# A minibinder against the helical face of a YigZ family protein

The surface that this binder covered on its target, a YigZ family protein, was formed by two helical stretches and the loops beside them. Small and hydrophobic residues lay across it, mixed with charged side chains, and a glycine-rich edge left some backbone exposed. The binder was a helical miniprotein of 65 residues. All structures were computed rather than measured, as was every verdict on whether an edit strengthened, weakened or preserved binding.

Target sequence: MTLDAYITVRKDAQAEMEIKRSRFISAVFAVKTEEEAEAHIQRVRKQHWKANHNCFAYIIGKKQEIQKASDDGEPSGTAGVPMLEVLKKRGVCNVLVLVTRYFGGIKLGAGGLIRAYAHAASHGLNAAEVIRQVPADEWSVTVDYHLSGTLENKLHGSIYPLKDVRYSDKVTFILYSNQSDSEAFVDWMTNLTSAKAVIKKTSTLYLQEPVPNPGKQPDDSL

Starting binder: RRRRNRELFLAMLEVLLDAQEQSDEAVFEIMKGKFPALFGEARNADEFQDAFDEWYEARDEDFDE

Here is the predicted structure of the unmutated complex.
């Protein structure tokens, strides 16, 4: 069965920033349903009942088919829509972002609010870590002992992560491949072992891959 | 007219989101260059902000409600 890759957040997170003396507290949640999102919204609004605004945006579904946003008393279009567009631009799904604002006495204007809410949403997403969920296969590869040392050395330098090695009457390697690489993995393993390996796909799962943050310059020293 | 203002707002929003970590002066220069009919007379970031707010306040507000 072939699964589709999708982009989401690795964990729930909270972040905070101050812009012209206003506090913006972003809270990001992984959510699978609108019911889950609404539960978080109600809880955060109760927790921050003294806040001037508890704005939100969420996207649910691998095709981003469910989208909702709220300005919660900010001028129309200055909070919810900017935050929703941040989520869309990052390509995420199954994510809720809430931004709670405590007014600091300095008005930001409509353009300032748009930028502040977009920045707060991005800040929260970065704290939650945007990741790509990539479909993968788990493999068991069983070989005789005389092949195991060479195979382990070859696997160490390969693109196929080694999860475990189990020793019995034979040696079994537990490995992952991205599903897009699974045919090449089987061919490579067959050639390496002269077709002597017993190769079994034992499960399917998602592996997480990092997604580069927009606008961030990479550090060449690494 | 309402539809035109919505389309213009979304276009400006896309530019603002792309520049969200830029300085106020950089945002001003980008927005002046891309939307000269609205911001061509602005001489600095403060004047740009005033022009944006004036446009925003004068727009037809009914975006998606």
């Amino acid at each position: 069965m072939t699964l589709d890759a999708y982009i989401t957040v690795r964990k729930d997170a909270q972040a905070e920033m101050e812009i012209k003396r206003s506090r913006f507290i972003s809270a990001v949640f992984a959510v699978k349903t609108e019911e889950e999102a609404e539960a978080h919204i109600q809880r955060v609004r109760k927790q921050h009942w003294k806040a001037n605004h508890n704005c939100f945006a969420y996207i649910i579904g691998k095709k981003q088919e469910i989208q909702k946003a709220s300005d919660d008393g900010e001028p129309s279009g200055t909070a919810g829509v900017p935050m929703l567009e941040v989520l869309k631009k990052r390509g995420v799904c199954n994510v809720l972002v809430l931004v709670t604002r405590y007014f600091g006495g300095i008005k930001l204007g409509a353009g300032g609010l748009i930028r502040a809410y977009a920045h707060a949403a991005s800040h929260g997403l970065n704290a939650a870590e945007v990741i790509r969920q990539v479909p993968a296969d788990e493999w068991s590869v069983t070989v005789d002992y005389h092949l195991s040392g060479t195979l382990e050395n070859k696997l160490h330098g390969s693109i196929y992560p080694l999860k475990d090695v189990r020793y019995s009457d034979k040696v079994t390697f537990i490995l992952y491949s991205n599903q897009s690489d699974s045919e090449a993995f089987v061919d490579w393993m067959t050639n390496l072992t002269s077709a002597k390996a017993v190769i079994k796909k034992t499960s399917t799962l998602y592996l997480q891959e990092p997604v580069p943050n927009p606008g961030k310059q990479p550090d060449d020293s690494l | 007219r309402r539809r035109r203002n919505r389309e213009l707002f979304l276009a400006m929003l896309e530019v603002l989101l792309d520049a969200q970590e830029q300085s106020d002066e950089a945002v001003f220069e980008i927005m002046k260059g891309k939307f000269p009919a609205l911001f061509g007379e602005a001489r600095n970031a403060d004047e740009f902000q005033d022009a944006f707010d004036e446009w925003y306040e004068a727009r037809d507000e009914d975006f998606d409600e």

In the starting model, the binder's helix 1 laid F9 against target I114, L13 against target P82, L16 against target R115, and L17 against target E85 and A118. Binder E14 and D18 both formed salt bridges with target K89. In the following loop, Q20 hydrogen-bonded to target S122, while Q22 joined D24 and V27 of helix 2 around target R115. Helix 3 brought F52 and D53 to the region of target A110 and G111, and Y56 and R59 to the backbone of target S76.

## Helix 3 and the glycine-rich edge

In trial 1, predicted affinity following D53→I turned out far lower than that of the starting design. The aspartate, on helix 3, had rested against target G109 and hydrogen-bonded to the backbone of target A110 and G111. With isoleucine, the binder could not be placed with confidence. A110 and G111 sit at the start of a helix, where backbone NH groups typically lack partners, so the carboxylate probably served as a cap that a hydrocarbon could not replace.

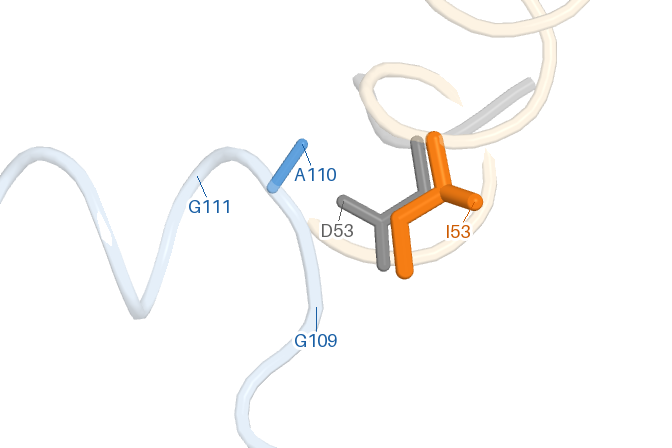
D53→I near target G109, A110 and G111, with the variant laid onto the earlier design's pose, the old side chain in gray, the new one in orange and target residues in blue. Each close-up shows one of several predicted models, with close polar atoms joined by dashes; the text counts only contacts that most of the models share.

The Q49→N variant of trial 2 had about the same computed affinity as the start. This helix 3 glutamine had only grazed target G111 and G112, and the shorter asparagine made no lasting contact. There was apparently little to lose, and the start remained the best design so far.

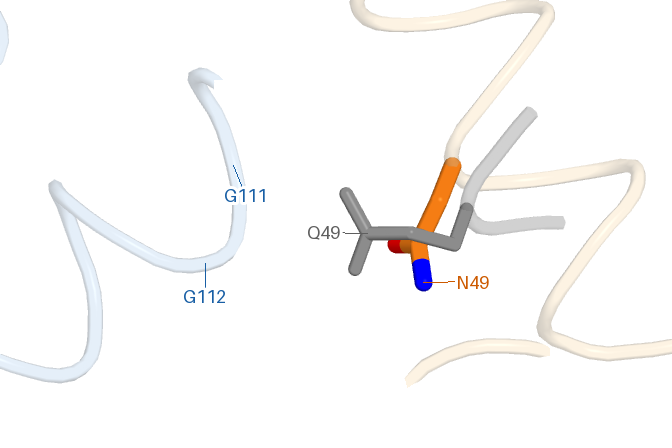
Binder Q49→N beside target G111 and G112.

With F63→R swapped in for trial 3, the binder was predicted to bind much as before. The phenylalanine, late in helix 3, had brushed target S76, and the arginine found no steady partner. Even this sharp change in chemistry seemed to matter little at the fringe of the interface, and it was not kept.

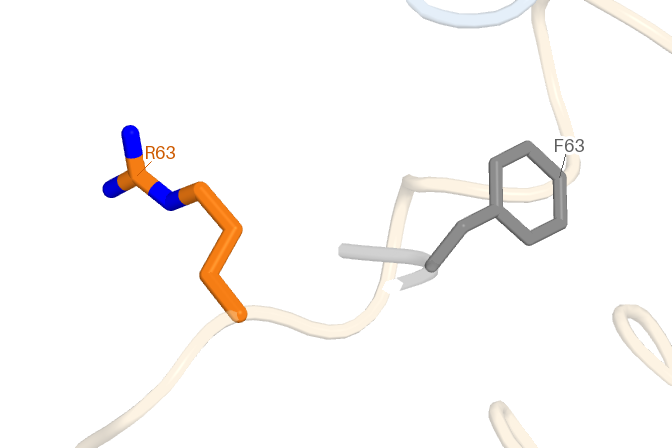
F63→R, with the old binder laid onto the new pose and no target residue near enough to draw.

In trial 4, modelled binding strength for D53→L was far below that of the best design so far. The aspartate's contacts with target G109, A110 and G111 again gave way to an uncertain pose. Leucine suits a helix better than isoleucine does, which pointed to the missing polar group, more than to side-chain branching, as the trouble.

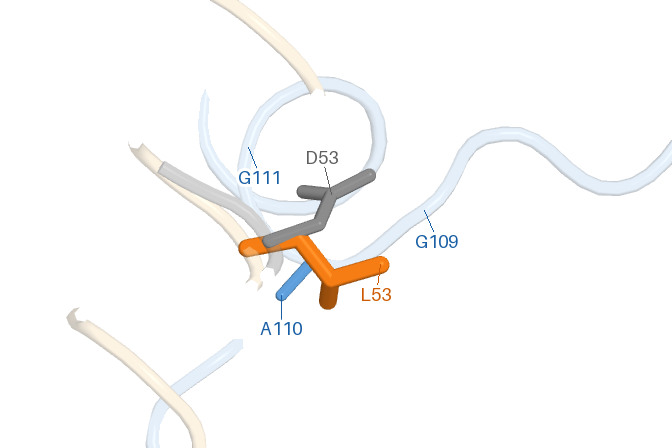
Binder D53→L with target G109, A110 and G111.

## The loop after helix 1

Predicted affinity following Q22→K, in trial 5, was essentially unchanged. This loop residue engaged target R115 through a backbone hydrogen bond, and lysine made the same bond. The contact seemed indifferent to which of these side chains was present, and glutamine stayed.

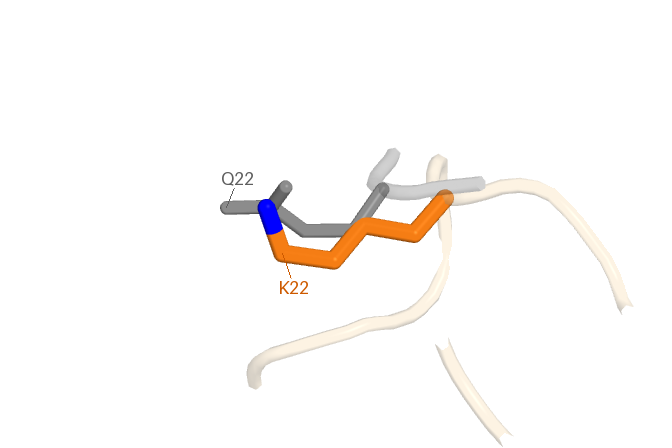
Binder Q22→K, with no target residue close enough to be shown.

In trial 6, the Q20→E variant's computed affinity matched that of the best design so far. Glutamate has nearly the shape of glutamine and also accepts hydrogen bonds, and it preserved the one to target S122. Binder L17 gained contact with target V86, but with no evident benefit, so the edit was dropped.

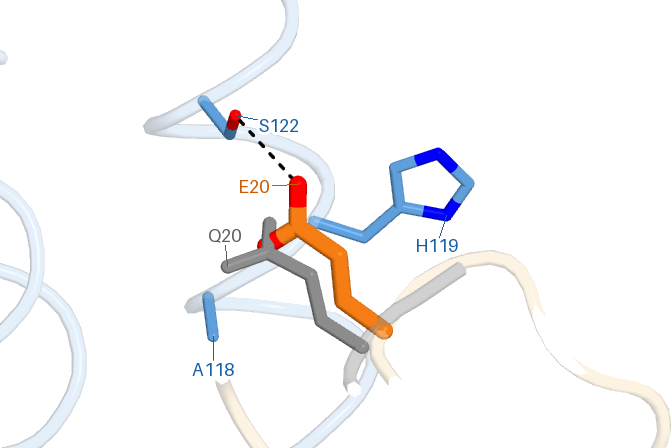
Binder Q20→E among target A118, H119 and S122.

Trial 7 swapped in E21→Q, and the binder was expected to bind about as well as before. The glutamate had only skimmed target H119, whereas the neutral glutamine settled against it. That closer contact did not register as an advantage, and the starting sequence still stood.

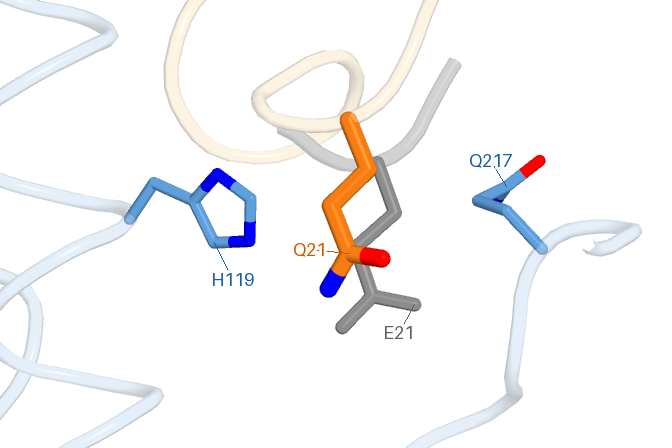
Binder E21→Q with target H119 and Q217.

## Charged positions on helices 1 and 3

Binding strength for D53→F, in trial 8, was predicted to be far lower than for the best design so far. No reliable pose emerged once the aspartate's hydrogen bonds to target A110 and G111 were gone. An aromatic ring fared like the aliphatic side chains, as one would expect if that exposed backbone needed a polar partner.

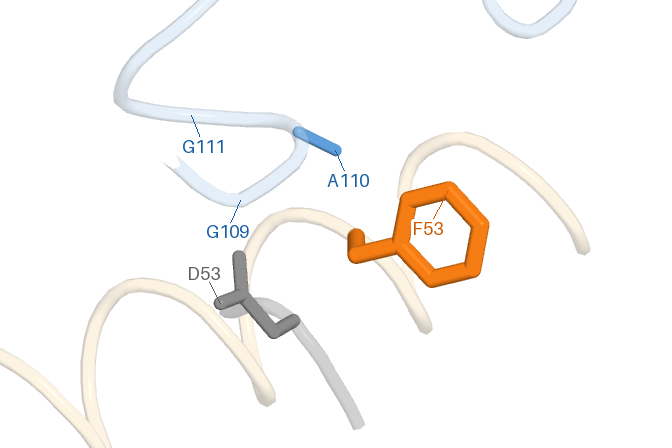
Binder D53→F beside target G109, A110 and G111.

In trial 9, computed affinity following E14→R turned out higher. The glutamate on helix 1 had paired with target K89, and the arginine formed a salt bridge with target E85 instead. Packing also spread along the helix, with binder F9 reaching target G77, L13 reaching target V81 and L17 reaching target V86. Against that, the arginine lay near the like charge of target K88, and binder R59 lost its hydrogen bond to the backbone of target S76.

A plausible reading is that binder D18 already served target K89, so position 14 was more useful engaging E85 and helping to seat the helix. R14 was carried forward in the new best design so far.

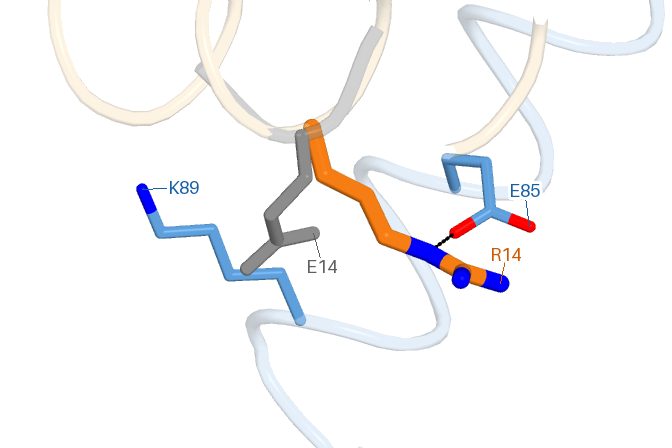
Binder E14→R with target E85 and K89.

The D60→K variant of trial 10 had a higher predicted affinity than the R14 design it was made from. Neither aspartate nor lysine at this helix 3 position held a steady contact with the target, and the only gain was elsewhere, where binder L10 met target E85. The contacts did not really explain the result, though the charge reversal may have acted through longer-range electrostatics or on the binder's own acidic helix. K60 was kept alongside R14.

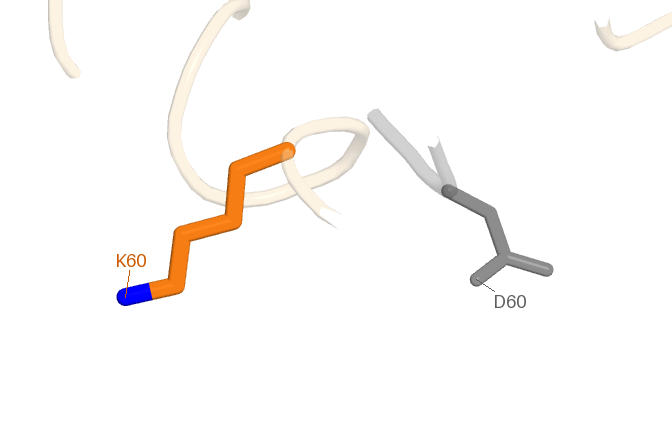
D60→K, with the old binder laid onto the new pose and no target residue within drawing distance.

With D53→S swapped in for trial 11, the design ended up a weaker binder in the prediction. Serine made only glancing contact with target G109 and A110 and did not reproduce the aspartate's hydrogen bonds to the backbone. Being small and polar was apparently not enough, perhaps because a hydroxyl lacks both the reach and the charge of a carboxylate. D53 stayed.

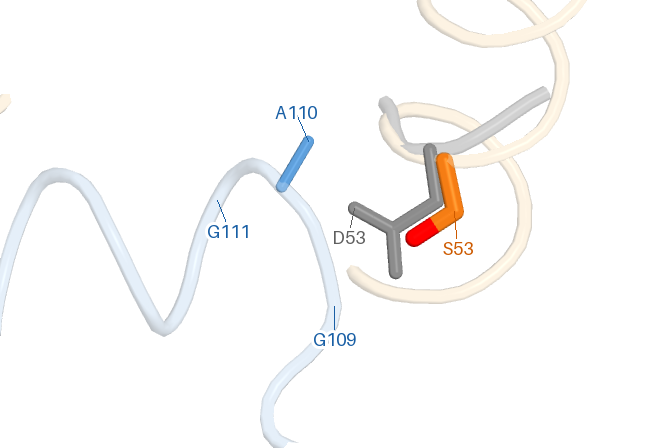
Binder D53→S near target G109, A110 and G111.

## Around the target's S76 loop and E85

In trial 12, modelled binding for R14→M + F63→W was far weaker than for the best design so far. Methionine still lay against target E85 but could not form the salt bridge. At binder position 63, where phenylalanine had by now been resting on target S76, tryptophan made a backbone hydrogen bond to that residue, and binder L16 picked up target I114. Loss of the charge pair was the likelier cause, given trial 9. Neither edit was tested alone, however, so the bulky tryptophan could have contributed.

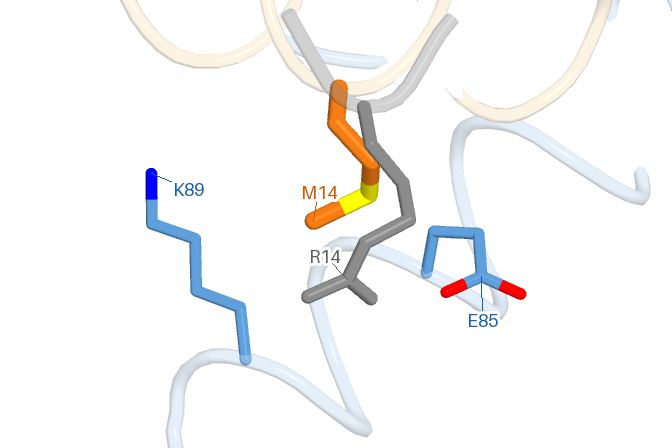
Binder R14→M with target E85 and K89.

Predicted affinity following E21→Q + Y56→L, in trial 13, turned out far lower. Binder position 21 stayed in marginal contact with target H119. On helix 3, the tyrosine had covered target P75, T78 and A110 and hydrogen-bonded to the backbone of target S76, whereas leucine scarcely reached S76, T78 and A110. Binder L17 also came away from target E85 and V86, and binder Q20 lost its bond to target S122. New contacts from binder L16, Q22 and D24 to target I114, R115 and K20, respectively, did not compensate.

Since E21→Q alone had been neutral, albeit in the starting design, Y56→L was probably responsible. Leucine offers neither a broad ring to lay over the loop nor a hydroxyl for its backbone.

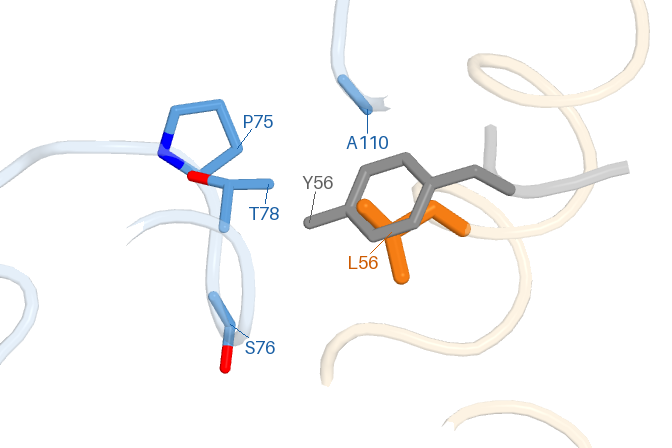
Binder Y56→L against target P75, S76, T78 and A110.

## The patch around target A118 and H119

In trial 14, the Q20→Y + V27→Y variant's computed affinity was lower than that of the best design so far. The loop glutamine had lain against target A118 and H119, with a backbone hydrogen bond to H119 and a hydrogen bond to S122. Tyrosine there still contacted H119 and bonded to S122, but it left A118, and its backbone bond went to target R115. The other tyrosine, on helix 2, leaned on R115, which valine had hardly reached.

Elsewhere, binder L16, L17 and E21 gained contact with target I114, K89 and H119, respectively, while L17 lost target A118 and binder F52 lost target A110. The added bulk seemed to shift the binder's seating, though this trial alone could not say which ring was responsible.

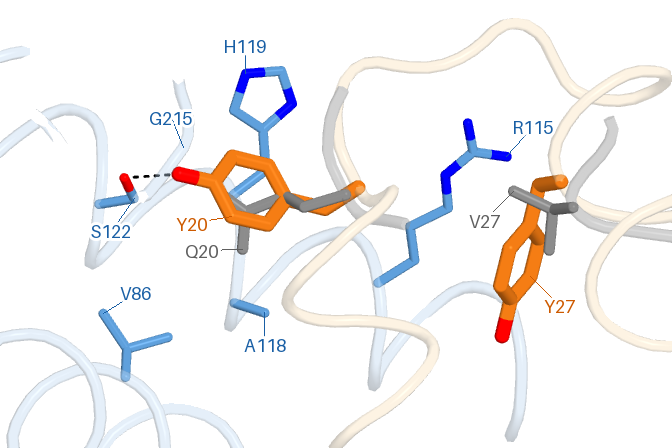
Binder Q20→Y + V27→Y, with target residues including R115, A118, H119 and S122.

Trial 15 swapped in Q20→L, and the binder was predicted to bind just about like the best design so far. Leucine gave up the hydrogen bond to target S122 but kept the packing on A118 and H119 and the backbone bond to H119, and it added contact with target R115. Either the S122 bond was worth little or the extra packing offset it.

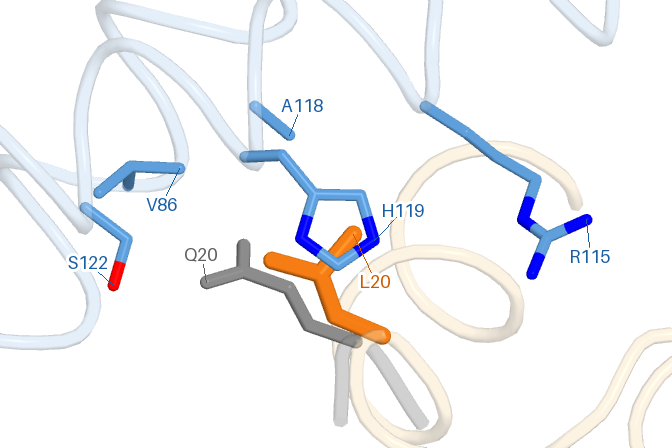
Binder Q20→L with target V86, R115, A118, H119 and S122.

Modelled binding strength for Q20→M, in trial 16, was level with the best design so far. Methionine lay against target A118 and H119 with none of glutamine's hydrogen bonds and without leucine's added contact. That suggested the hydrogen bonds were dispensable so long as the side chain fitted the patch. Neither leucine nor methionine was carried forward.

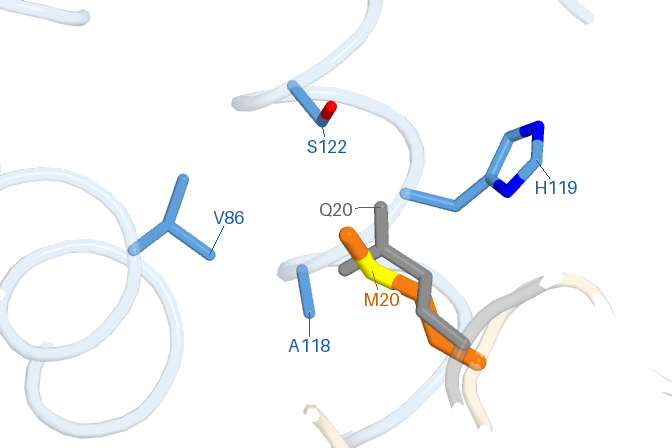
Binder Q20→M beside target V86, A118, H119 and S122.

In trial 17, predicted affinity following Q20→Y alone turned out lower. The ring contacted target R115, H119 and S122 and hydrogen-bonded to S122, but again left A118. Binder L16 gained target I114 and binder Q22 gained a backbone bond to target R115, while binder D53 lost its bond to the backbone of target G111.

This edit was therefore enough to cause a setback like that of trial 14, leaving the effect of V27→Y unknown. Glutamate, leucine and methionine had all been tolerated here, so the rigid ring was probably too large to sit in the same way.

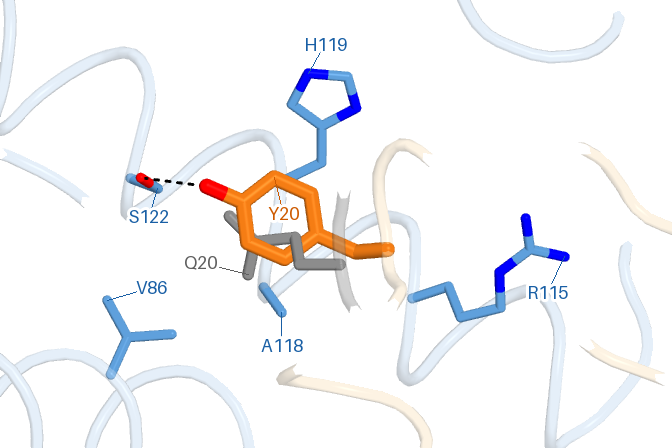
Binder Q20→Y among target V86, R115, A118, H119 and S122.

In trial 18, the R1→S + L17→V variant had a higher computed affinity than the best design so far, and both edits were kept. Binder position 1 made no stable target contact before or after. On helix 1, valine retained leucine's contacts with target E85 and A118 but exchanged V86 for P82. Nearby, binder L16 met target I114, A19 formed a backbone hydrogen bond to target R115, and E21 settled on target H119. Binder L10 left target E85, and D53 lost its bond to target G111.

The smaller side chain may have let the end of helix 1 sit closer to the target. No variant separated the two edits, though, so an indirect effect of removing the N-terminal arginine could not be excluded.

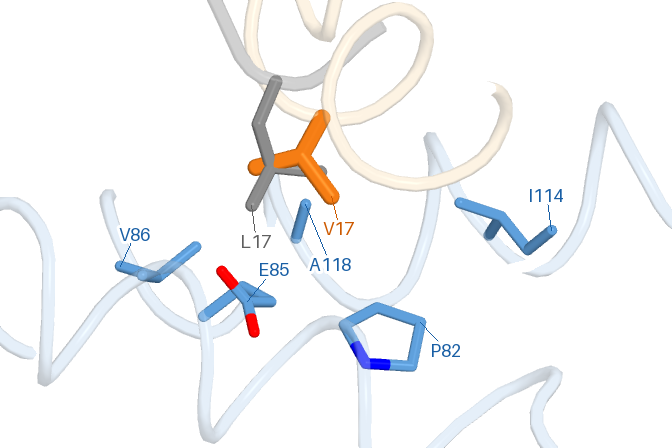
Binder L17→V with target P82, E85, V86, I114 and A118.

## The interface as a whole

The best design overall came from trial 18 and carried R1→S + E14→R + L17→V + D60→K. It was predicted to bind far better than the start, and its interface was modelled with confidence.

Final binder: SRRRNRELFLAMLRVLVDAQEQSDEAVFEIMKGKFPALFGEARNADEFQDAFDEWYEARKEDFDE

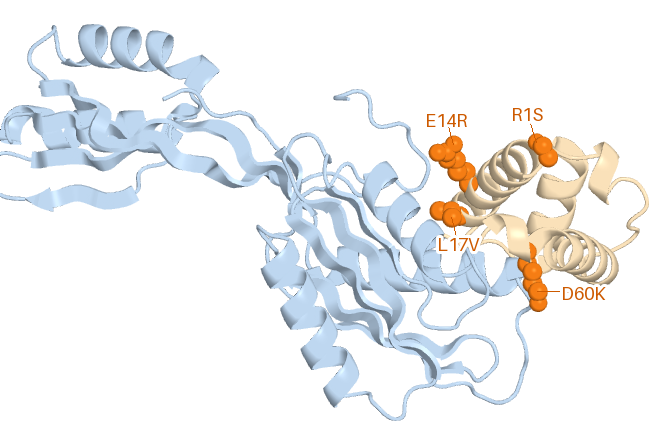
The whole final complex, with the target in pale blue, the binder in pale orange and the side chains that differ from the start as orange spheres.

The predictions favored a hydrophobic face on helix 1, made of F9, L13, L16 and V17, spread over target V81, P82, I114 and A118. Of these binder positions only 17 was varied, and valine was preferred there in combination with S1. Around that face lay salt bridges from binder R14 to target E85, D18 to target K89, and D24 to target K20 and R115, with the arginine directly supported by a single edit. Lysine was also favored over aspartate at binder position 60, for reasons the contacts did not reveal.

On helix 3, the predictions favored side chains that could pair with the target's exposed backbone: aspartate at position 53 for the helix start at target A110, and most likely tyrosine at position 56 for the target's S76 loop, with binder F52 packed alongside. Binder positions 21, 22, 49 and 63 each tolerated the single edit tried, and position 20 accepted medium-sized, nonaromatic side chains whether polar or not. The things to avoid, by these predictions, were a hydrophobic residue or serine at 53, tyrosine at 20 and, on the less direct evidence of paired edits, giving up the tyrosine at 56 or the positive charge at 14.